The starting design was a 124-residue nanobody directed at an HTH hxlR-type domain-containing protein from Actinomycetes.

Target sequence: MRRERAAADAAVMPSRPPAVRCQLFWDAFEVKGWGILESTAAILGCMLPFGIGPHSCPTRVVLDHVMSRWGVLVLLALSEGTLRWGELRREVDGISEKMLASTLRTLEADGIVVRTSYPEVPPRVEYSLSPLGEELMQRMLPLVGWVAEHAEGIVEQQA

Starting nanobody: EVQLVESGGGLVRAGGSLRLSCAASLRALEFGIRGFGWFRQDPGKEREFVAAIGLRRGRQSYPDSVKGRFTISKDNARNAVYLQMNNLKPEDTAVYYCAVGWLLSTEPEKFPYWGQGTQVTVSS

In silico complex, binder last:
Amino acid sequence: MRRERAAADAAVMPSRPPAVRCQLFWDAFEVKGWGILESTAAILGCMLPFGIGPHSCPTRVVLDHVMSRWGVLVLLALSEGTLRWGELRREVDGISEKMLASTLRTLEADGIVVRTSYPEVPPRVEYSLSPLGEELMQRMLPLVGWVAEHAEGIVEQQA
Amino acid sequence: EVQLVESGGGLVRAGGSLRLSCAASLRALEFGIRGFGWFRQDPGKEREFVAAIGLRRGRQSYPDSVKGRFTISKDNARNAVYLQMNNLKPEDTAVYYCAVGWLLSTEPEKFPYWGQGTQVTVSS
Repeated sequence: MRRERAAADAAVMPSRPPAVRCQLFWDAFEVKGWGILESTAAILGCMLPFGIGPHSCPTRVVLDHVMSRWGVLVLLALSEGTLRWGELRREVDGISEKMLASTLRTLEADGIVVRTSYPEVPPRVEYSLSPLGEELMQRMLPLVGWVAEHAEGIVEQQA
Repeated sequence: EVQLVESGGGLVRAGGSLRLSCAASLRALEFGIRGFGWFRQDPGKEREFVAAIGLRRGRQSYPDSVKGRFTISKDNARNAVYLQMNNLKPEDTAVYYCAVGWLLSTEPEKFPYWGQGTQVTVSS
């Protein structure tokens, strides 16, 4: 296992290594190449959270955006329809203008949020979920509901 | 799990009024649910959108066929939604269903939870 030895040597250790690499992907490649096992390993590797370098798995990138502290809250606020900037800022308690702008820009670039600008004086800007964002929230809202139901008990158990 | 119970249907003459109620047992899901809807269905046809309301902000939506005659409202404390139907017409005759969903929507396929329905009959 050539990659195993190289990784072991490199990890000799000035500090803890960064997050787990897509090791299942490399192991399948070494044993079988790109065949059926690599397809399975690639799927499994991309489902694991890890942030290694600028070439993070697309699954991880999207999860980081929609599951972020502010990303989740912005998406929840938009689940009852279109909001203007000021409305959205009031709905997401504690968010700064800088964080709201950054969060919206990221979600718009992902195609999950739609920004619509109307040429009025002053200009009117609205934010809404795209069809893709609606599909996402159909799946996220059940999860949020489950968490909300169990959160108090889960937090108490940690005490 | 989720249970929705409609009531208030019945027989009424054209021009009359009815108020439908939908009592919801949403206990486990109440934080995730965002929309209530009323739909109606004639035998052998697809369900038709009648009214929707957002559970947090109260945004309402109606098709042109009922706009101005029907009003949806909510009572969050009782987990209940109402449909006030005024100036009823024979074409309003249908089974009326309430529904709840994760998102506020006017499309029946977006609603995972449905009541069993209540009959509304409007005679000439």

All structures and outcomes described here were computed, and none was measured experimentally. Numbering runs sequentially along each chain, without an antibody scheme.

The nanobody sat on a largely helical surface. In CDR1, Ala28 and Phe31 rested on the target's Glu149 and Ala148, while Arg34 lay against its Glu80 and Leu141. The CDR2 backbone hydrogen-bonded to target Glu80, and the binder's Arg56 and Arg57 formed salt bridges with target Glu91. From CDR3, Trp102 and Leu103 covered the target's surface around Leu141, and Lys110 paired with its Glu134.

## Trial 1: positions 32 and 110

With leucine in place of Gly32 and histidine in place of Lys110, the design ranked lower than the start. No reliable pose emerged. Gly32 had grazed the target's Leu141 and Gly145, where leucine may have lacked room, and a mostly uncharged histidine would poorly replace lysine's salt bridge to target Glu134. Either could have been responsible.

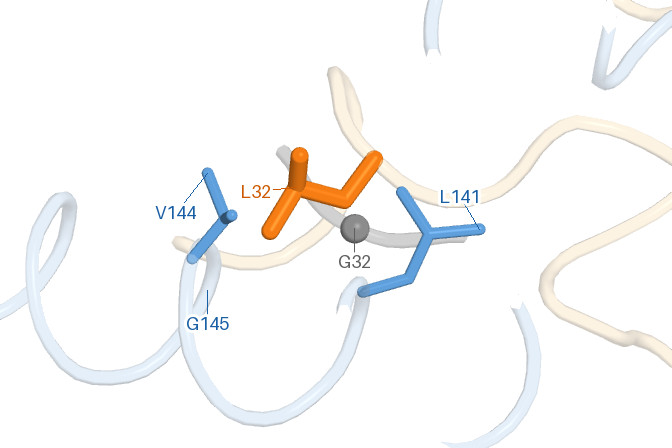
Leucine in place of Gly32 near target Leu141, Val144 and Gly145, with the old side chain gray, the new one orange and target residues blue. Dashes in these pictures mark polar contacts in a single prediction; the description keeps to bonds found in a majority of the models.

## Trial 2: position 103

Alanine in place of Leu103 was disfavored by the calculation. The leucine had nestled among the target's Ser79, Glu134, Gln138 and Leu141, whereas the variant could not be placed with confidence. A methyl group probably filled too little of that space.

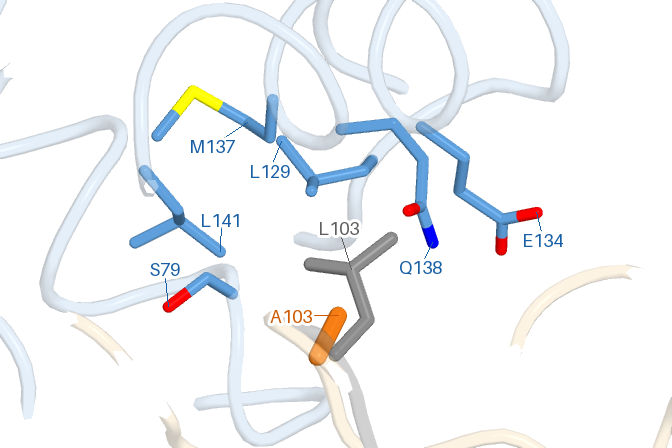
Alanine in place of Leu103, among target Ser79, Glu134, Gln138 and Leu141.

## Trial 3: positions 32 and 54

Glutamate in place of Gly32, together with arginine in place of Gly54, was inferior by the score. The glycines had lightly touched the target, Gly32 at Leu141 and Gly145, and Gly54 at Glu80. Long, charged side chains may have crowded these approaches, but the pose was too uncertain to tell.

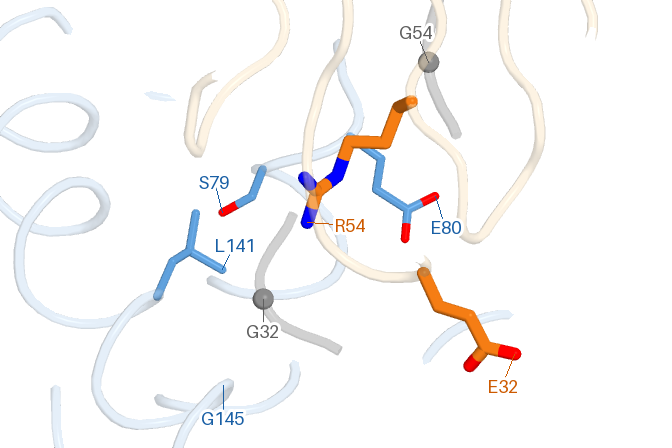
Arginine in place of Gly54 and glutamate in place of Gly32, with target Ser79, Glu80, Leu141 and Gly145.

## Trial 4: position 59

Threonine in place of Arg59 left the ranking essentially unchanged. Arginine had lain against target Gly81 and hydrogen-bonded to the backbone of neighboring Thr82, while threonine only brushed target Glu80. Those arginine contacts appeared dispensable, but the starting design was kept.

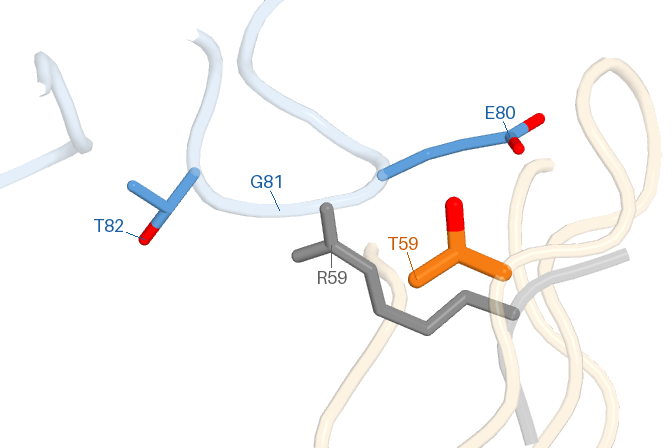
Threonine in place of Arg59, beside target Glu80, Gly81 and Thr82.

## Trial 5: position 34

Glycine in place of Arg34 ranked far higher and was carried forward as the best design so far. Arginine had pressed against the target's Glu80 and Leu141 without forming a salt bridge, and glycine retained only faint contact with Glu80. Elsewhere, the binder's Ile33 gained packing with target Leu141 and Val144, and its Arg27 reached target Glu149. Removing a bulky, charged group apparently let CDR1 settle onto the hydrophobic patch.

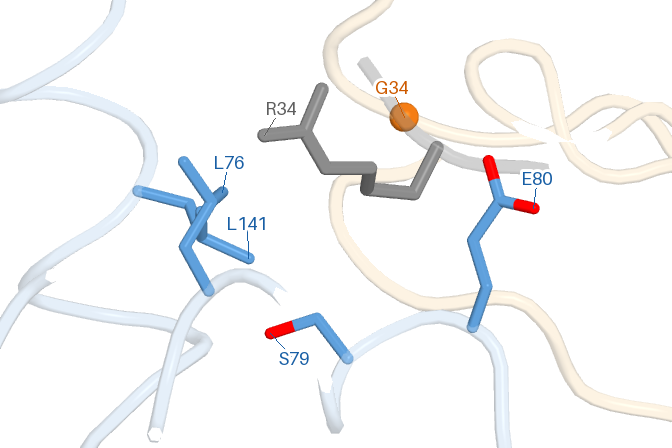
Glycine in place of Arg34, near target Leu76, Ser79, Glu80 and Leu141.

## Trial 6: position 32

The calculation strongly disfavored threonine in place of Gly32. This glycine now only skimmed target Glu80, yet replacing it left no dependable pose, so contacts offered little explanation. All three replacements tried here accompanied a lower rank, suggesting that the loop needed glycine's small size or backbone freedom.

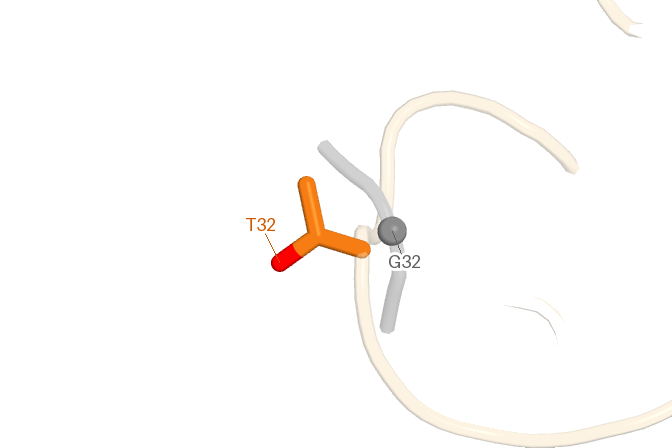
Threonine in place of Gly32, with no target residue close enough to be drawn.

## Trial 7: positions 33 and 54

Leucine in place of Ile33 and alanine in place of Gly54 together ranked about level with the best design so far, and were not kept. Leucine held on to target Val144 but lost Leu141, while alanine made fuller contact with target Glu80. The binder's Leu103 gained target Met137, but its Leu104 lost contact with target Ser79 and Glu80. Gains and losses may have balanced.

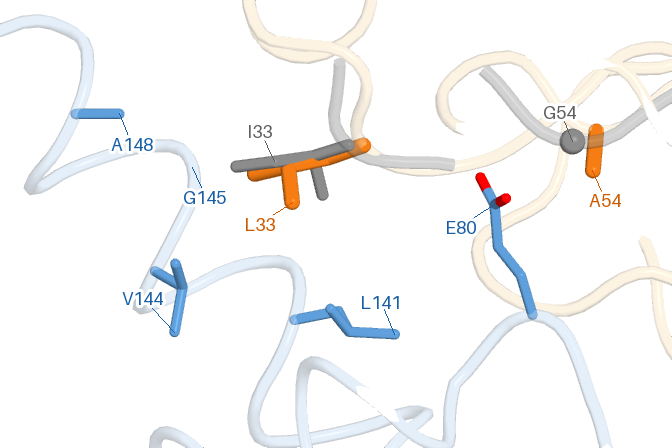
Leucine in place of Ile33 and alanine in place of Gly54, with target Glu80, Leu141 and Val144.

## Trial 8: position 104

Threonine in place of Leu104 made little difference to the score and was not adopted. Leucine had rested on target Glu80 and shared a backbone-to-backbone hydrogen bond with target Ser79, whereas threonine scarcely reached either. The position seemed able to tolerate a smaller, polar residue.

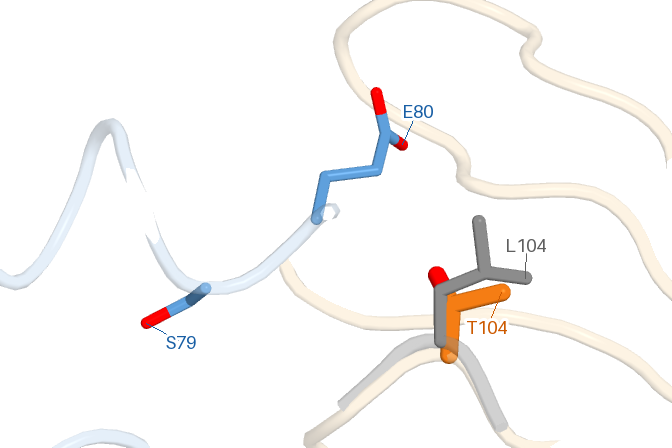
Threonine in place of Leu104, beside target Ser79 and Glu80.

## Trial 9: positions 57 and 59

Valine in place of Arg57, combined with asparagine in place of Arg59, was expected to reduce affinity. Valine preserved contact with target Glu80, but gave up the hydrogen bond to the target's Ala77 backbone, the packing against its Leu83 and the salt bridge to its Glu91. Asparagine still bonded to the target backbone at Glu80, though no longer at Thr82. Since Arg59 had been replaceable earlier, losing Arg57 was the likelier cause.

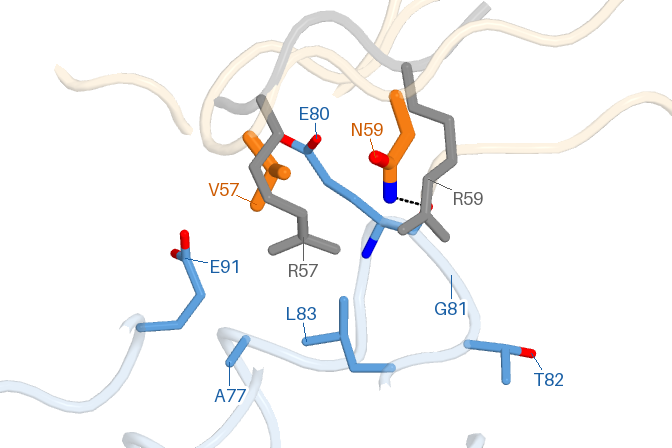
Valine in place of Arg57 and asparagine in place of Arg59, with target Ala77, Glu80, Thr82, Leu83 and Glu91.

## Trial 10: position 31

The design with isoleucine in place of Phe31 ranked lower. The aromatic ring had covered the target's Ala148 and Glu149, while isoleucine just reached Ala148. The backbone bond from binder Leu104 to target Ser79 also disappeared. A broad, flat side chain probably suited this stretch of helix better than a shorter, branched one.

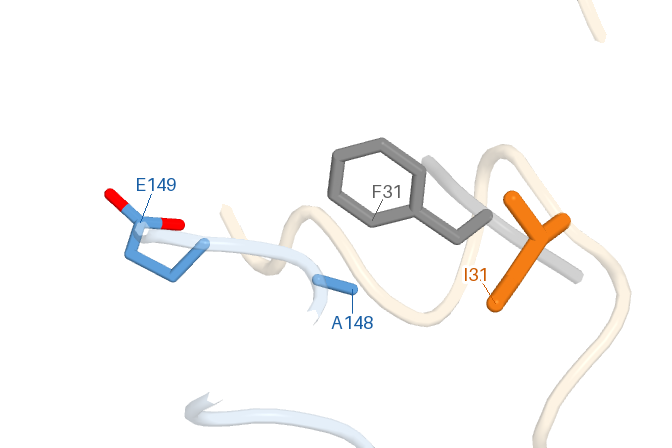
Isoleucine in place of Phe31, beside target Ala148 and Glu149.

## Trial 11: positions 27 and 102

Asparagine in place of Arg27 and phenylalanine in place of Trp102 gave a design far inferior by the score. Asparagine largely withdrew from target Glu149, while phenylalanine still lay on target Leu141 and Pro142. Farther away, the binder lost its Arg57 salt bridge to target Glu91 and hydrogen bonds from Arg59 and Leu104. The smaller side chains may have loosened the whole fit, though their effects could not be separated.

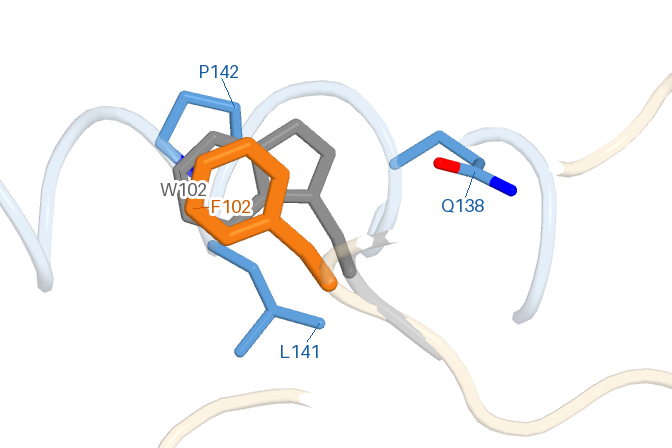
Phenylalanine in place of Trp102, with target Gln138, Leu141 and Pro142.

## Trial 12: position 54

Arginine in place of Gly54, this time alone, was disfavored. It formed a salt bridge with target Glu80, which glycine had hardly touched. However, the backbones of binder Leu55 and Arg56 lost their hydrogen bonds to that glutamate, and binder Arg57 lost its bond to target Ala77. The new charge pair apparently did not compensate for disturbing CDR2, which had accommodated the much smaller alanine.

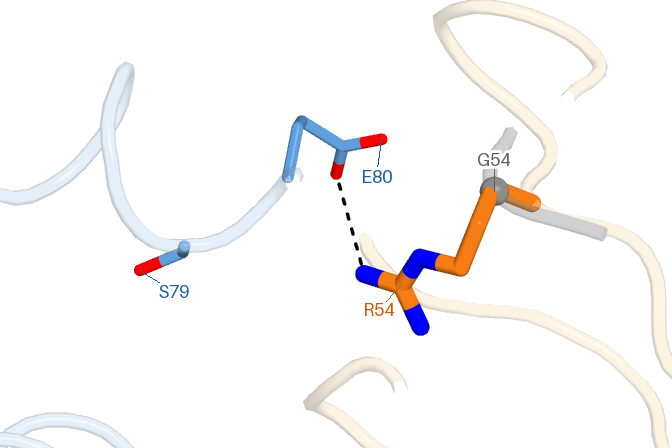
Arginine in place of Gly54, near target Ser79 and Glu80.

## Trial 13: positions 34 and 58

With aspartate in place of Gly34 and tyrosine in place of Gly58, the design ranked far lower. Both glycines had sat at the fringe of target Glu80, and the variant had no convincing pose. Aspartate could have repelled that glutamate, or tyrosine could have strained the CDR2 turn.

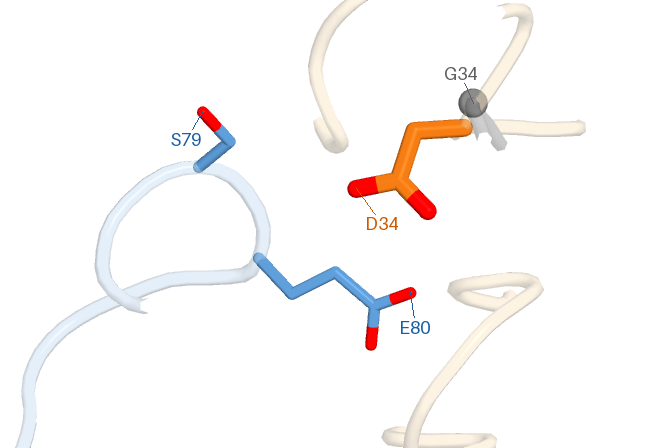
Aspartate in place of Gly34, with the variant laid onto the earlier design's pose near target Ser79 and Glu80.

## Trial 14: positions 102 and 103

Phenylalanine in place of Trp102, paired with isoleucine in place of Leu103, was expected to reduce affinity sharply. Phenylalanine kept tryptophan's target partners, Leu141 and Pro142, while isoleucine traded target Leu141 for Met137. Binder Arg59 lost its bond to the target's Glu80 backbone. These modest shifts hardly explained so large a drop, but both designs with Phe102 fared poorly, hinting that tryptophan's larger ring mattered.

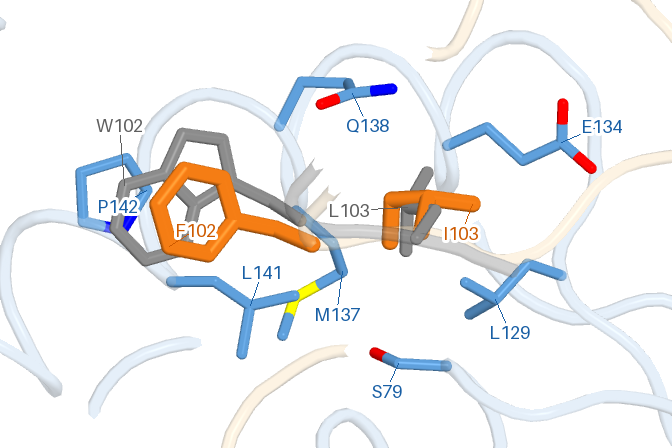
Isoleucine in place of Leu103 and phenylalanine in place of Trp102, with target Met137, Gln138, Leu141 and Pro142.

## Trial 15: positions 59 and 103

Threonine in place of Arg59 with isoleucine in place of Leu103 was superior by the score, and both joined Gly34 in the best design so far. Arginine had bonded to the target backbone at Glu80 and Thr82, whereas threonine packed against Glu80 and hydrogen-bonded to it through both backbone and hydroxyl. Binder Gly58 gained a backbone bond to that glutamate as Leu55 lost one. Isoleucine again exchanged target Leu141 for Met137.

Neither substitution could be credited alone, since Thr59 had been neutral in the starting design and Ile103 was never tested singly. The result did strengthen the suspicion that Phe102 caused the previous drop.

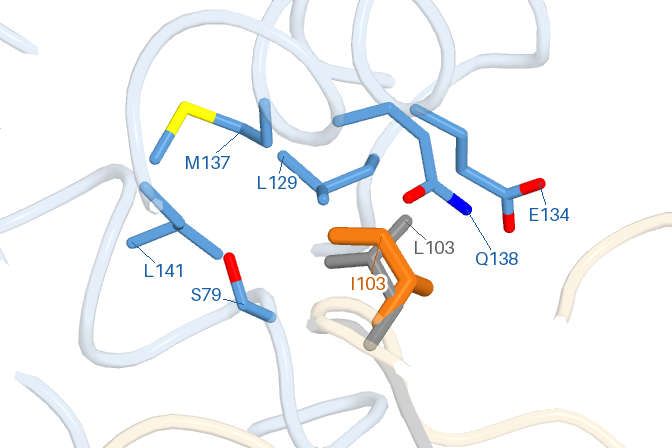
Isoleucine in place of Leu103, among target Ser79, Glu134, Met137, Gln138 and Leu141.

## Trial 16: position 57

Serine in place of Arg57 was heavily disfavored by the calculation. Serine hydrogen-bonded to target Glu80 but lost arginine's contacts with the target's Ala77, Leu83 and Glu91. Binder Arg56 rearranged, and Gly58 lost its bond to target Glu80. Because Arg57 had no salt bridge in the best design so far, its reach and packing probably mattered beyond its charge, consistent with the valine result.

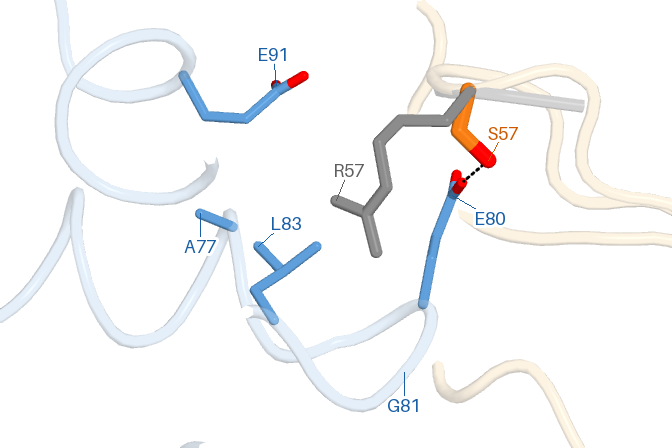
Serine in place of Arg57, with target Ala77, Glu80, Leu83 and Glu91.

## What the predictions favored

The overall best design came from trial 15 and carried Gly34, Thr59 and Ile103. It ranked far above the start, with a moderately confident predicted interface.

Final nanobody: EVQLVESGGGLVRAGGSLRLSCAASLRALEFGIGGFGWFRQDPGKEREFVAAIGLRRGTQSYPDSVKGRFTISKDNARNAVYLQMNNLKPEDTAVYYCAVGWILSTEPEKFPYWGQGTQVTVSS

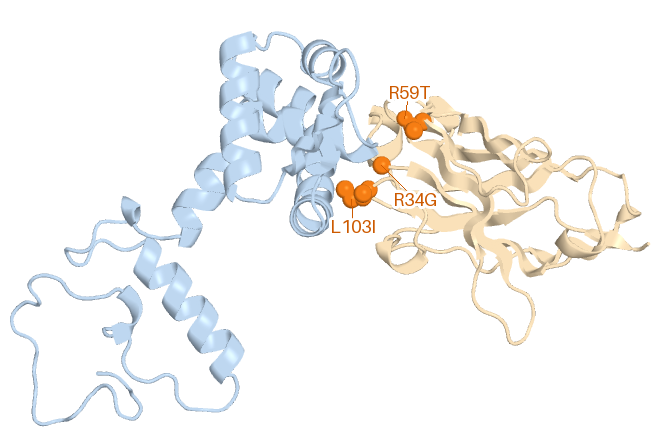
The whole final complex, with the target pale blue, the binder pale orange and side chains that differ from the start as orange spheres.

The predictions favored a binder that surrounded target Glu80 with hydrogen bonds, supplied by the CDR2 backbone and a short, polar Thr59. Long arginines at binder positions 56 and 57 reached target Glu91, and Lys110 paired with target Glu134, although only Arg57 was tested alone.

Along the target's helix from Glu134 to Glu149, the calculation favored hydrophobic cover: aromatic Phe31, aliphatic Ile33, a branched aliphatic residue at 103 and probably the full tryptophan ring at 102. It also favored leaving room, with glycine at binder positions 32 and 34 and glycine or alanine at 54. The changes it argued against were shortening Arg57, shrinking residues 31 or 103, and crowding the glycine sites with large or charged side chains, even when doing so added a salt bridge.